The site posed a problem of grip: its strands offered mostly small or nonpolar side chains, while the loops and edges around them carried hydroxyls and charges. A binder had to cover the nonpolar surface closely without stranding polar groups. The target was a MaoC-like domain-containing protein from Actinomycetes, and the binder was a nanobody. All structures and outcomes here were computed, and no claim about binding was checked by experiment.

Target sequence: MPRAFEDFRIGDVFDLGARKVTHEEIVRFAREYDPQPRHLGGGDLIASGWHVTAMFMRLYADEVLRHADAEVSPGVDELRWLRPVRPGDVLTGRVTVLGAAASLTRPDCGVLQQRGEFLDQEDRPVMRVVLYGLMRRRGS

Starting nanobody: QVQLQESGGGLVQAGGSLRLSCVASGRVYDDTLFVWFRQAPGKERKFVAAIDPEETKYAESVKGRFTISRDNAKNTVHLQMNSLKPEDTAVYYCHSFNADLYRMYWGKGTQVTVSS

Structure prediction before any mutation:
């Protein structure tokens, strides 16, 4: 049963699970979207920040949005890439609800303000973002 | 541009009371959500209390002891903290969020220290 806006509470924490990063996916993403030598294997290979963000978005979609009555997101704030991500790293996703408020311009929805984070296998932050989600209100 | 300025922190004995204030300057709409968070050393920021025009909300650890209120005329949000415990020791941050503008702000925080 999908969550409505009213089912999200300020302070809620969602564990998004973990995923391992492979050499092949780093190069594949970079070849299509961010073809810089550092992301293509010309030395110490690291993932594109946009790839790290996309990996996070996949976990968020699977663990939060798939179970929610959500509309198209209006955007994100304060995206930061804090540490390099390398082949073999294991990234764990987490979302914390920072705010939840009714929308006057979309009265059938409320807006969630969430902090998304990826942590590496040593529990160090590698990416943070503030996500906005429009969620349908119950009975809309 | 909104600026949030917290005040009212300090050192207090267990069982005592403090009243925190968060003064918002700039254009603040009535439907803005205000939230108090706190952060103990080495820990993550944790939710304490929130207020908007529809309701107030509290973390379980502070229910019955803390009260959030808003004075719209002064653009000020208060957190009345009673029956303070050493576990309440933290930096307290004011946060604002307006859902229709997708705008958020943080204050710089005020230290609360509760001695046993």
């Amino acid at each position: 049963m999908p969550r409505a806006f009213e089912d999200f509470r300020i302070g809620d924490v969602f564990d998004l699970g973990a995923r391992k990063v492979t050499h092949e996916e780093i190069v594949r993403f970079a070849r299509e979207y961010d073809p810089q030598p550092r992301h293509l294997g010309g030395g110490d290979l690291i993932a594109s920040g946009w790839h790290v963000t996309a990996m996070f978005m996949r976990l968020y979609a699977d663990e939060v949005l798939r179970h929610a009555d959500a509309e198209v997101s209006p955007g994100v704030d304060e995206l930061r890439w804090l540490r390099p991500v390398r082949p073999g790293d294991v990234l764990t996703g987490r979302v914390t609800v920072l705010g939840a408020a009714a929308s006057l311009t979309r009265p059938d929805c409320g807006v969630l303000q969430q902090r998304g984070e990826f942590l590496d296998q040593e529990d160090r932050p590698v990416m943070r973002v503030v996500l906005y989600g429009l969620m349908r209100r119950r009975g809309s | 541009q909104v600026q949030l300025q917290e005040s009212g922190g300090g050192l207090v004995q267990a069982g005592g009371s403090l009243r925190l204030s968060c003064v918002a300057s700039g254009r603040v709409y009535d439907d803005t959500l205000f939230v108090w968070f706190r952060q103990a050393p080495g820990k993550e920021r944790k939710f304490v209390a929130a207020i908007d025009p529809e309701e107030t909300k509290y973390a379980e650890s502070v229910k019955g002891r803390f009260t959030i209120s808003r004075d719209n005329a002064k653009n000020t949000v208060h957190l009345q903290m009673n029956s303070l415990k050493p576990e309440d020791t933290a930096v307290y941050y004011c946060h604002s969020f307006n859902a229709d503008l997708y705008r958020m702000y943080w204050g710089k925080g005020t230290q609360v220290t509760v001695s046993s």

Numbering runs sequentially along each chain, without an antibody scheme. Every mutation was made in the binder and compared with the running best, initially the starting nanobody.

## Step 1: Phe97→Val

Under Phe97→Val, predicted binding was worse. The CDR3 phenyl ring had covered the target's Gly99, Ala101, Val111, Gln113 and Tyr132. With valine the nanobody docked differently, and the residue only grazed the target's Ala18. Valine was probably too short to span that patch, and Phe97 stayed.

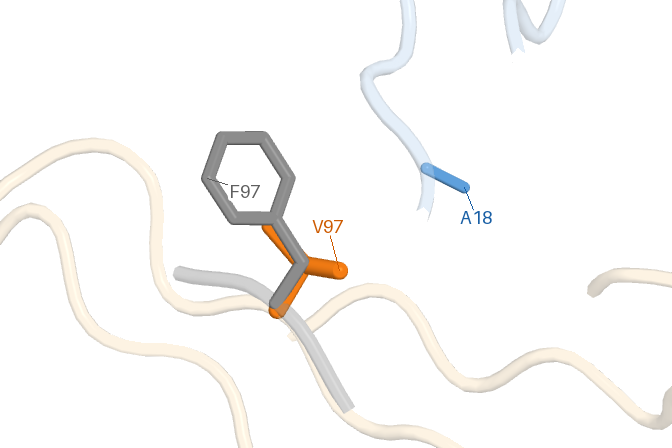
Phe97→Val near target Ala18, with the old binder laid onto the new pose, the old side chain in gray, the new one in orange and target residues in blue. Each close-up shows one of several predicted models, with close polar atoms joined by dashes; the text follows the consensus of the predictions, so the two can differ.

## Step 2: Thr32→Asp

The Thr32→Asp variant was predicted to be beneficial and became the running best. Neither residue at this CDR1 position touched the target consistently, so the contacts did not explain the gain.

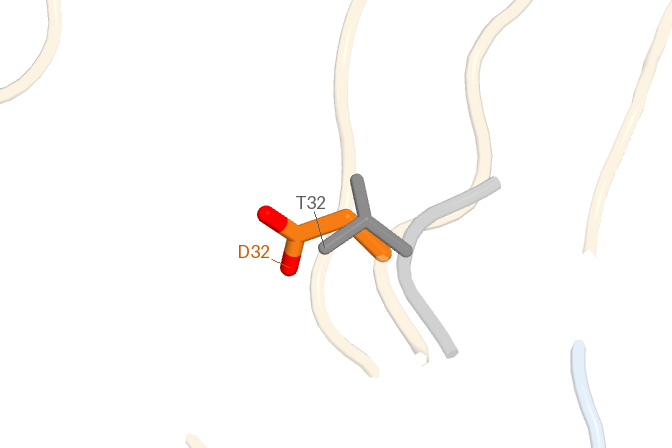
Thr32→Asp, with no target residue close enough to draw.

## Step 3: Val35→Ile

The computed verdict on Val35→Ile was reduced binding. Valine in CDR1 had rested against the target's Ile10. Isoleucine merely brushed target Leu98 and Gly99, and binder Leu33 also lost hold of Ile10. The extra carbon may have crowded a snug fit, and valine was retained.

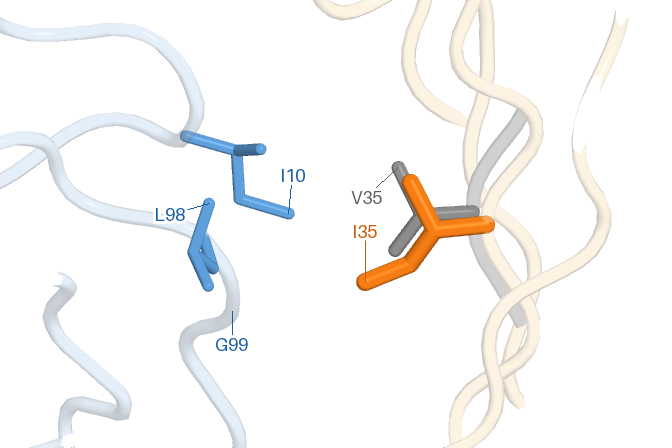
Val35→Ile with target Ile10, Leu98 and Gly99.

## Step 4: Asp31→Asn and Glu55→Gly

With Asp31→Asn and Glu55→Gly together, modelled binding was better, and both were carried forward. Asn31 in CDR1 lay against the target's Leu104 as aspartate had, while CDR2 position 55 made no lasting contact in either form. Binder Leu33 additionally reached target Ala101. A neutral amide may suit a leucine neighbour better than a charge does, but neither mutation could be credited alone.

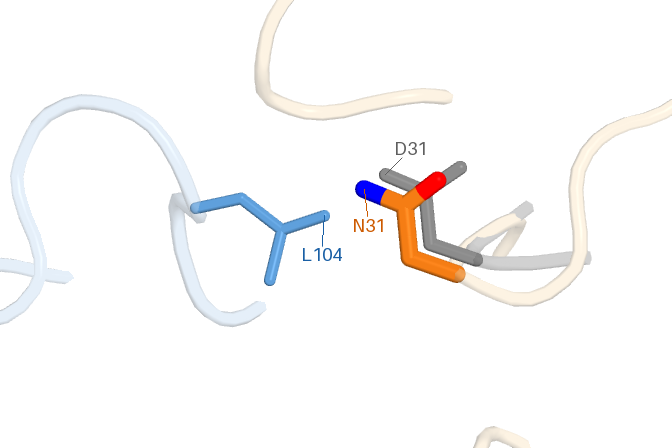
Asp31→Asn beside target Leu104.

## Step 5: Asp52→Pro

Asp52→Pro proved detrimental in the prediction and was dropped. The CDR2 aspartate had only skimmed the target's Ala100 and Ala101, and proline made no stable contact. The larger losses lay elsewhere: binder Glu54 gave up a salt bridge to target Arg137, and binder Phe97 left Ala101. Proline's constrained backbone may have reshaped the loop that positioned Glu54.

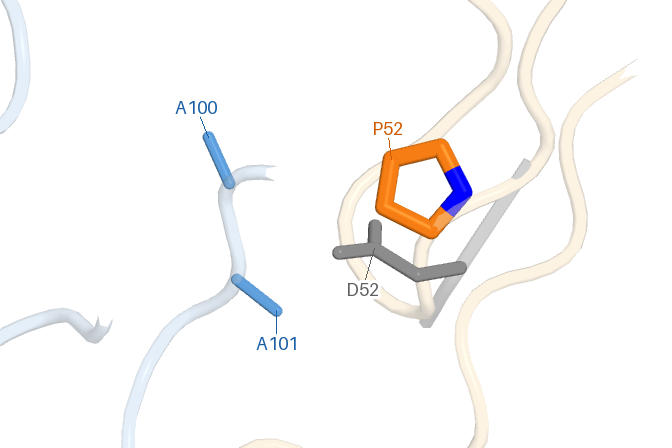
Asp52→Pro with target Ala100 and Ala101.

## Step 6: Leu33→Trp and Tyr102→Gly

The predicted verdict on Leu33→Trp with Tyr102→Gly was sharply reduced binding. Leu33 in CDR1 had touched the target's Ile10, Gly99 and Ala101, and Tyr102 in CDR3 had covered target Pro74, Val111 and Tyr132. The variant could not be placed reliably on the target. Added bulk at one site or a missing ring at the other could have been responsible, and neither mutation was kept.

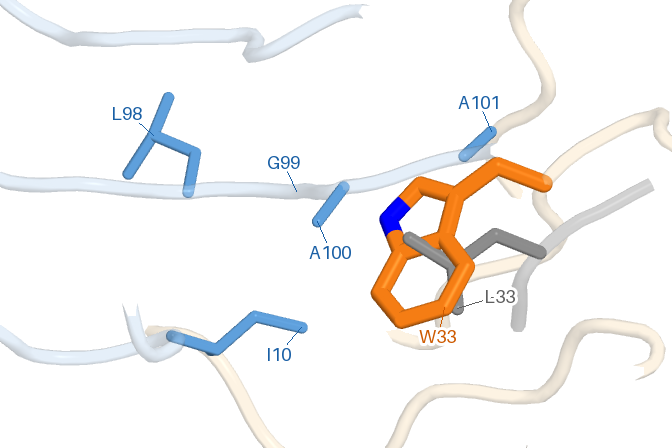
Leu33→Trp with target Ile10 and Leu98 through Ala101.

## Step 7: Phe97→Leu

Under Phe97→Leu, binding was expected to be much worse. Leucine kept the target's Ala101 and Gln113 and touched its Gly99, but lost Val111 and Tyr132. A new contact between binder Ala99 and target Ser103 did not compensate. Taken with the valine result, this suggested that the patch needed the reach and flat face of a phenyl ring, which stayed.

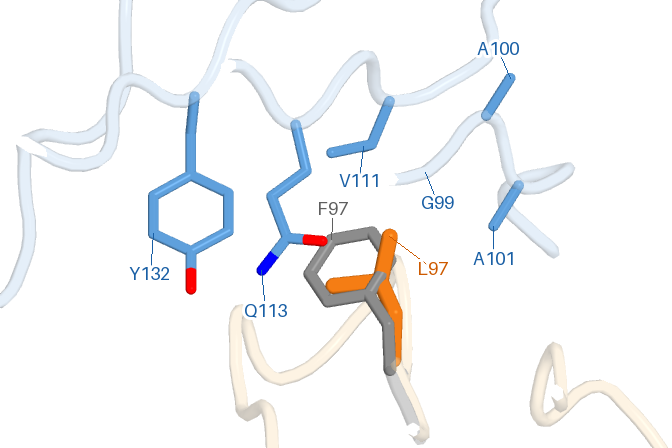
Phe97→Leu with target Gly99, Ala101, Val111, Gln113 and Tyr132.

## Step 8: Glu54→Asp

The Glu54→Asp variant was modelled as strongly detrimental and was discarded. Glutamate in CDR2 had formed the salt bridge with the target's Arg137, whereas aspartate only glanced off target Ala102. Binder Leu33 also lost target Ala101. The charge was unchanged, so the likely cause was a side chain one methylene too short to reach the arginine.

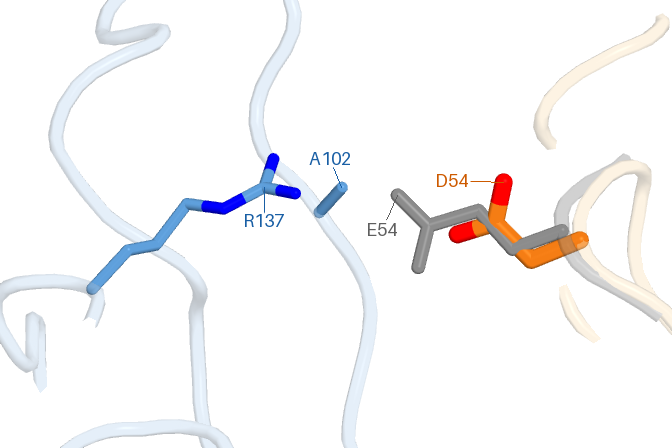
Glu54→Asp with target Ala102 and Arg137.

## Step 9: Tyr102→Trp

The verdict on Tyr102→Trp was a large drop in predicted binding. Tyrosine had fitted against the target's Pro74, Val111 and Tyr132, but tryptophan yielded no trustworthy model of the complex. Aromatic character alone seemed insufficient, perhaps because the wider indole did not fit. Tyrosine remained.

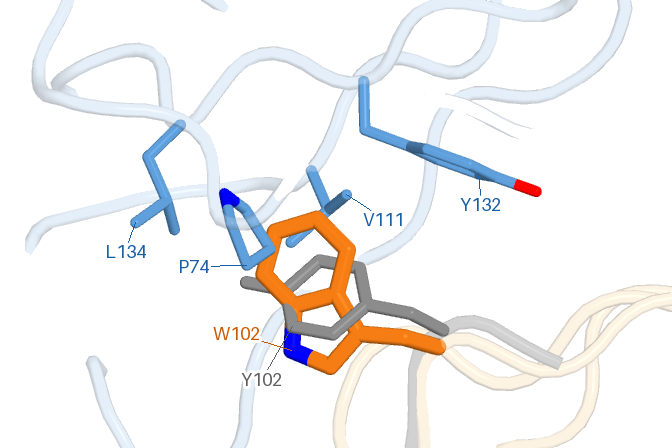
Tyr102→Trp with target Pro74, Val111, Tyr132 and Leu134.

## Step 10: Asp100→His

Under Asp100→His, computed binding was far worse. This CDR3 aspartate had nestled into a target loop, hydrogen bonding to Ser103 and Thr105 and to the backbone of Leu104 and Thr105. Histidine held none of this, and the nanobody shifted to another orientation. A compact carboxylate can accept bonds from clustered hydroxyls and backbone amides, which an imidazole probably could not imitate. Aspartate was kept.

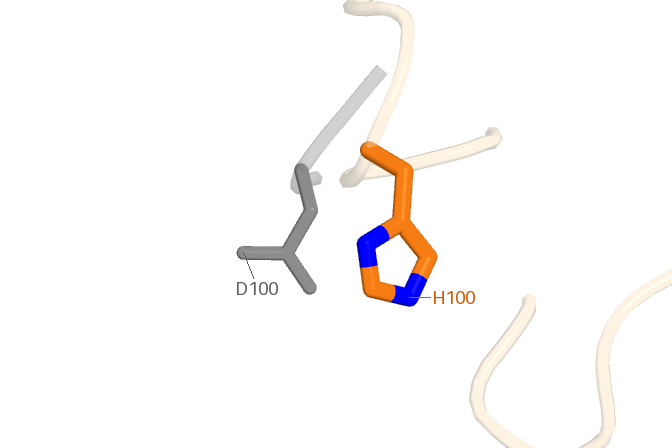
Asp100→His, with the old binder laid onto the new pose and no target residue close enough to draw.

## Step 11: Asp100→Glu and Met104→Gln

Pairing Asp100→Glu with Met104→Gln was predicted to be highly detrimental, and both were dropped. Glutamate still bonded to the target's Thr105 and Leu104 backbone, but lost Ser103 and the Thr105 backbone. The CDR3 methionine had lain against target Glu78, Gln113 and Val130, and glutamine hydrogen bonded to the first two. Binder Tyr102 gained a backbone bond to target Tyr132, yet binder Leu33, Phe97 and Ala99 all left target Ala101. The new bonds may have come at the cost of close packing, though the mutations' effects could not be separated.

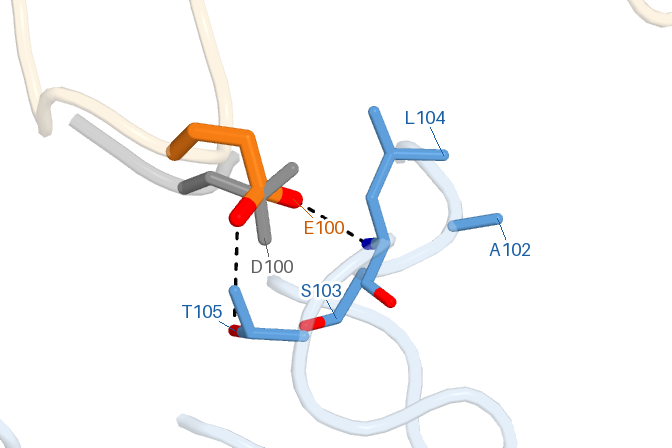
Asp100→Glu with target Ala102, Ser103, Leu104 and Thr105.

## Step 12: Val35→Lys and Phe97→Tyr

The modelled verdict on Val35→Lys with Phe97→Tyr was greatly reduced binding. No dependable docking emerged to replace the contacts of Val35 with the target's Ile10 and of Phe97 with the patch around target Val111. Lysine brought a charge and tyrosine a hydroxyl to largely nonpolar surroundings, so either could have been costly. Neither was adopted.

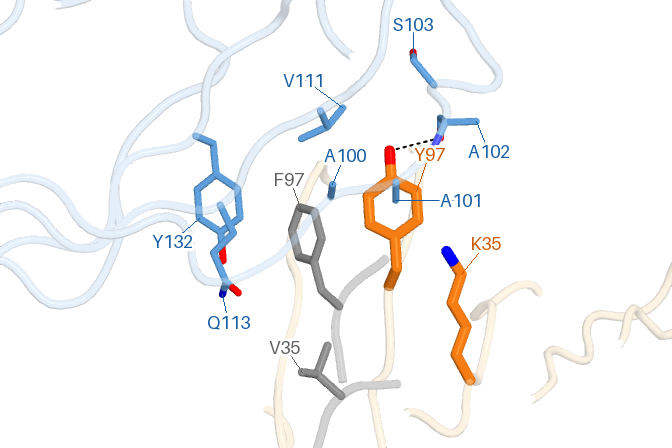
Phe97→Tyr and Val35→Lys, with target residues including Ala101, Val111, Gln113 and Tyr132.

## Step 13: Asn31→Asp and Phe97→Tyr

Under Asn31→Asp and Phe97→Tyr, predicted binding was much worse, and the pair was set aside. The nanobody relocated: position 31 left the target's Leu104, and Tyr97 settled against target Arg19 and Leu59, away from phenylalanine's patch. Asp31 had been compatible with the original placement earlier, which cast suspicion on the tyrosine hydroxyl without isolating it.

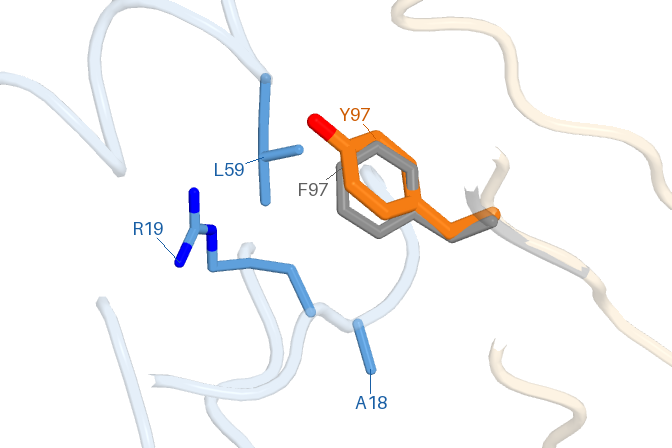
Phe97→Tyr with target Ala18, Arg19 and Leu59, the old binder laid onto the new pose.

## Step 14: Met104→Asn

The Met104→Asn variant came out strongly detrimental in the model and was not kept. Methionine's contacts with the target's Glu78, Gln113 and Val130 disappeared, and asparagine hydrogen bonded to target Glu63 in a different binding arrangement. A short polar amide may have been hard to accommodate at the original site.

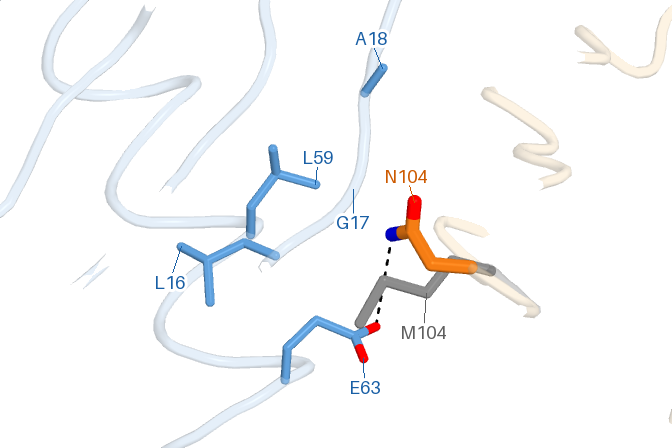
Met104→Asn with target Ala18, Leu59 and Glu63, the old binder laid onto the new pose.

## Step 15: Ala99→Ser and Asp100→Asn

The computed verdict on Ala99→Ser with Asp100→Asn was severely reduced binding. Ala99 in CDR3 had sat against the target's Ala101 and Val111, while Asp100 held the target's Ser103 loop. The nanobody docked another way, with neither new residue engaged. Serine added polarity at a nonpolar contact and asparagine removed a charge, so both were plausible causes, and both were discarded.

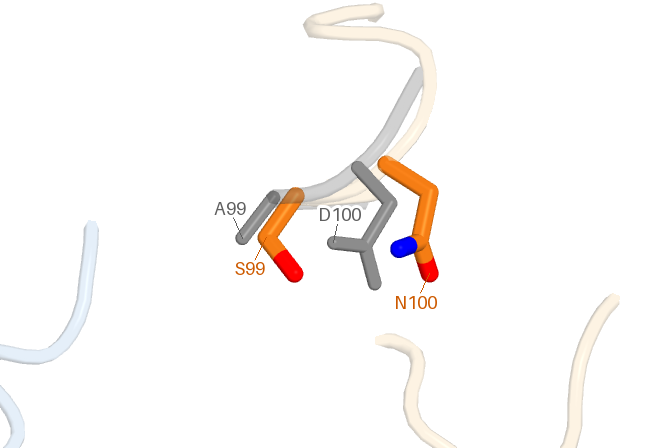
Asp100→Asn and Ala99→Ser, with the old binder laid onto the new pose and no target residue close enough to draw.

## Step 16: His95→Val and Tyr102→Leu

With His95→Val and Tyr102→Leu, expected binding was far worse. Valine could not replace the CDR3 histidine's hydrogen bond to the target's Gln113. Leucine kept target Pro74 and Tyr132, adding a backbone bond to the latter, but lost Val111. Binder Phe97 also slid off Val111 toward target Gly99, binder Met104 traded target Glu78 and Val130 for Leu98, and binder Lys63 approached the like-charged target Arg9. The interface appeared to have slipped, with neither mutation singled out, and the running best stood.

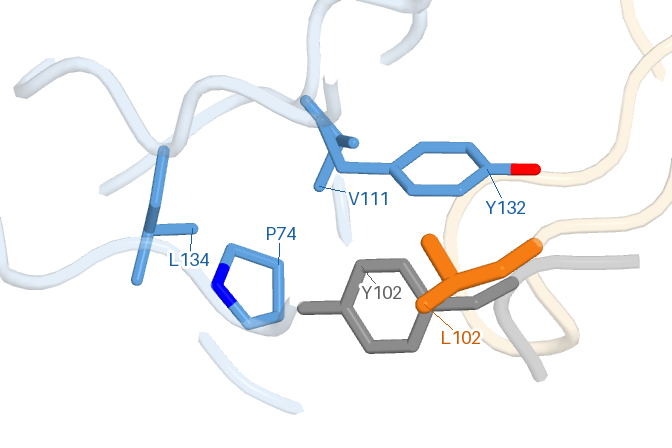
Tyr102→Leu with target Pro74, Val111, Tyr132 and Leu134.

## Step 17: Asp100→Gly

Asp100→Gly was predicted to be very detrimental. Glycine had no side chain to bond with the target's Ser103, Leu104 and Thr105, and the nanobody took up another position. Since both histidine and glycine had displaced it, the aspartate's own hydrogen bonds were probably what mattered. Asp100 stayed.

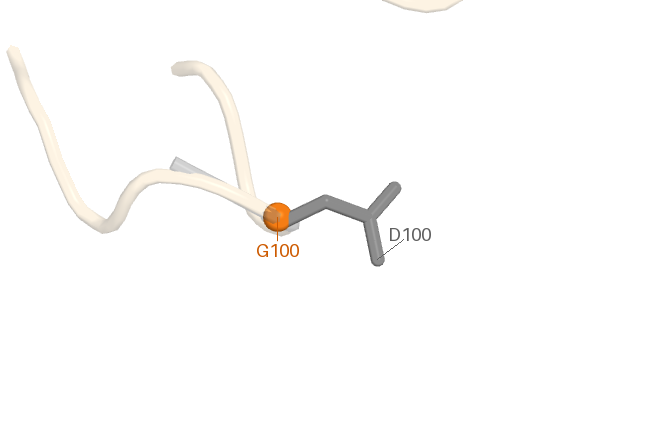
Asp100→Gly, with the old binder laid onto the new pose and no target residue close enough to draw.

## Step 18: Met104→Gly

The verdict on Met104→Gly was improved binding in the prediction, and it became the running best. Glycine gave up the target's Glu78 and Val130 and only brushed its Gln113 and Tyr132, while binder Leu33 lost target Ala101. In exchange, binder Phe97 reached target Gly99, and binder Tyr102 gained target Leu134 and a backbone hydrogen bond to Tyr132. Removing the side chain may have let CDR3 settle closer, an advantage that the amides tried here would not have offered.

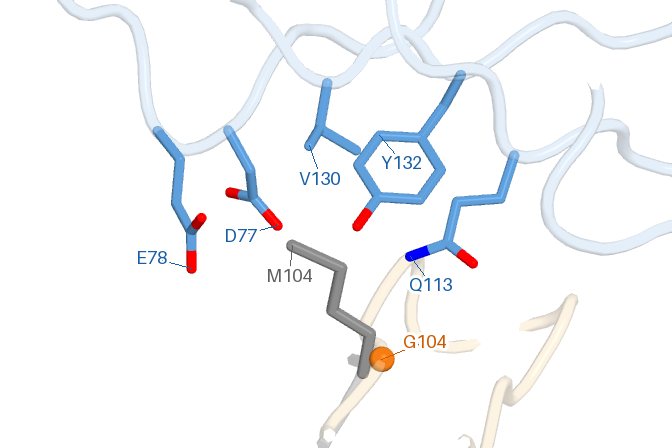
Met104→Gly with target Asp77, Glu78, Gln113, Val130 and Tyr132.

## What the target favored

The best design overall carried Asp31→Asn, Thr32→Asp, Glu55→Gly and Met104→Gly. Its predicted binding was far better than the starting nanobody's, and its interface was modelled with confidence.

Final nanobody: QVQLQESGGGLVQAGGSLRLSCVASGRVYDNDLFVWFRQAPGKERKFVAAIDPEGTKYAESVKGRFTISRDNAKNTVHLQMNSLKPEDTAVYYCHSFNADLYRGYWGKGTQVTVSS

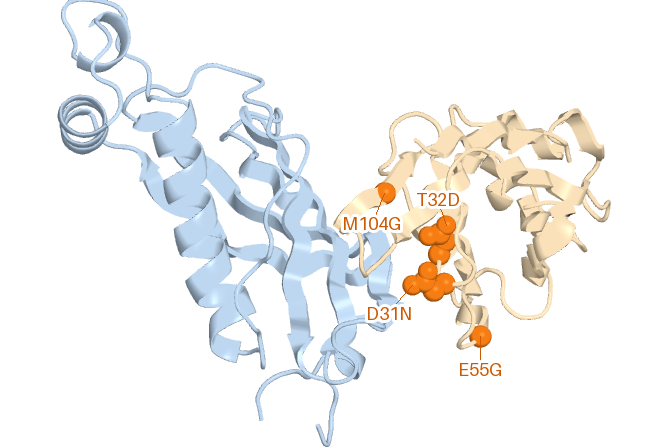
The whole final complex, with the target in pale blue, the binder in pale orange and side chains that differ from the start as orange spheres.

The predictions favored a precisely fitted CDR3: Phe97 across the target's Gly99, Ala101, Val111, Gln113 and Tyr132, Tyr102 against target Pro74, Val111, Tyr132 and Leu134, and a short carboxylate, Asp100, bonded to the target loop from Ser103 to Thr105. Glycine was preferred at binder position 104. Binder Ala99 added nonpolar contact and His95 bonded to target Gln113, though neither was varied alone.

Around this core, the models favored compact Val35, alongside Leu33, against the target's Ile10, and the full length of Glu54 to reach target Arg137. The untested framework supplied Phe47 against target Ile10, Phe37 and Trp106 against target Leu98, and a salt bridge from Glu44 to target Arg94. Binder Asp32 and the Asn31/Gly55 pair helped for less clear reasons.

In the binder, the predictions argued against smaller aliphatic residues at 97, tryptophan at 102, replacing Asp100, asparagine at 104, extra bulk at 35, proline at 52 and a shorter acid at 54. Even conservative substitutions were costly where reach and shape appeared to matter.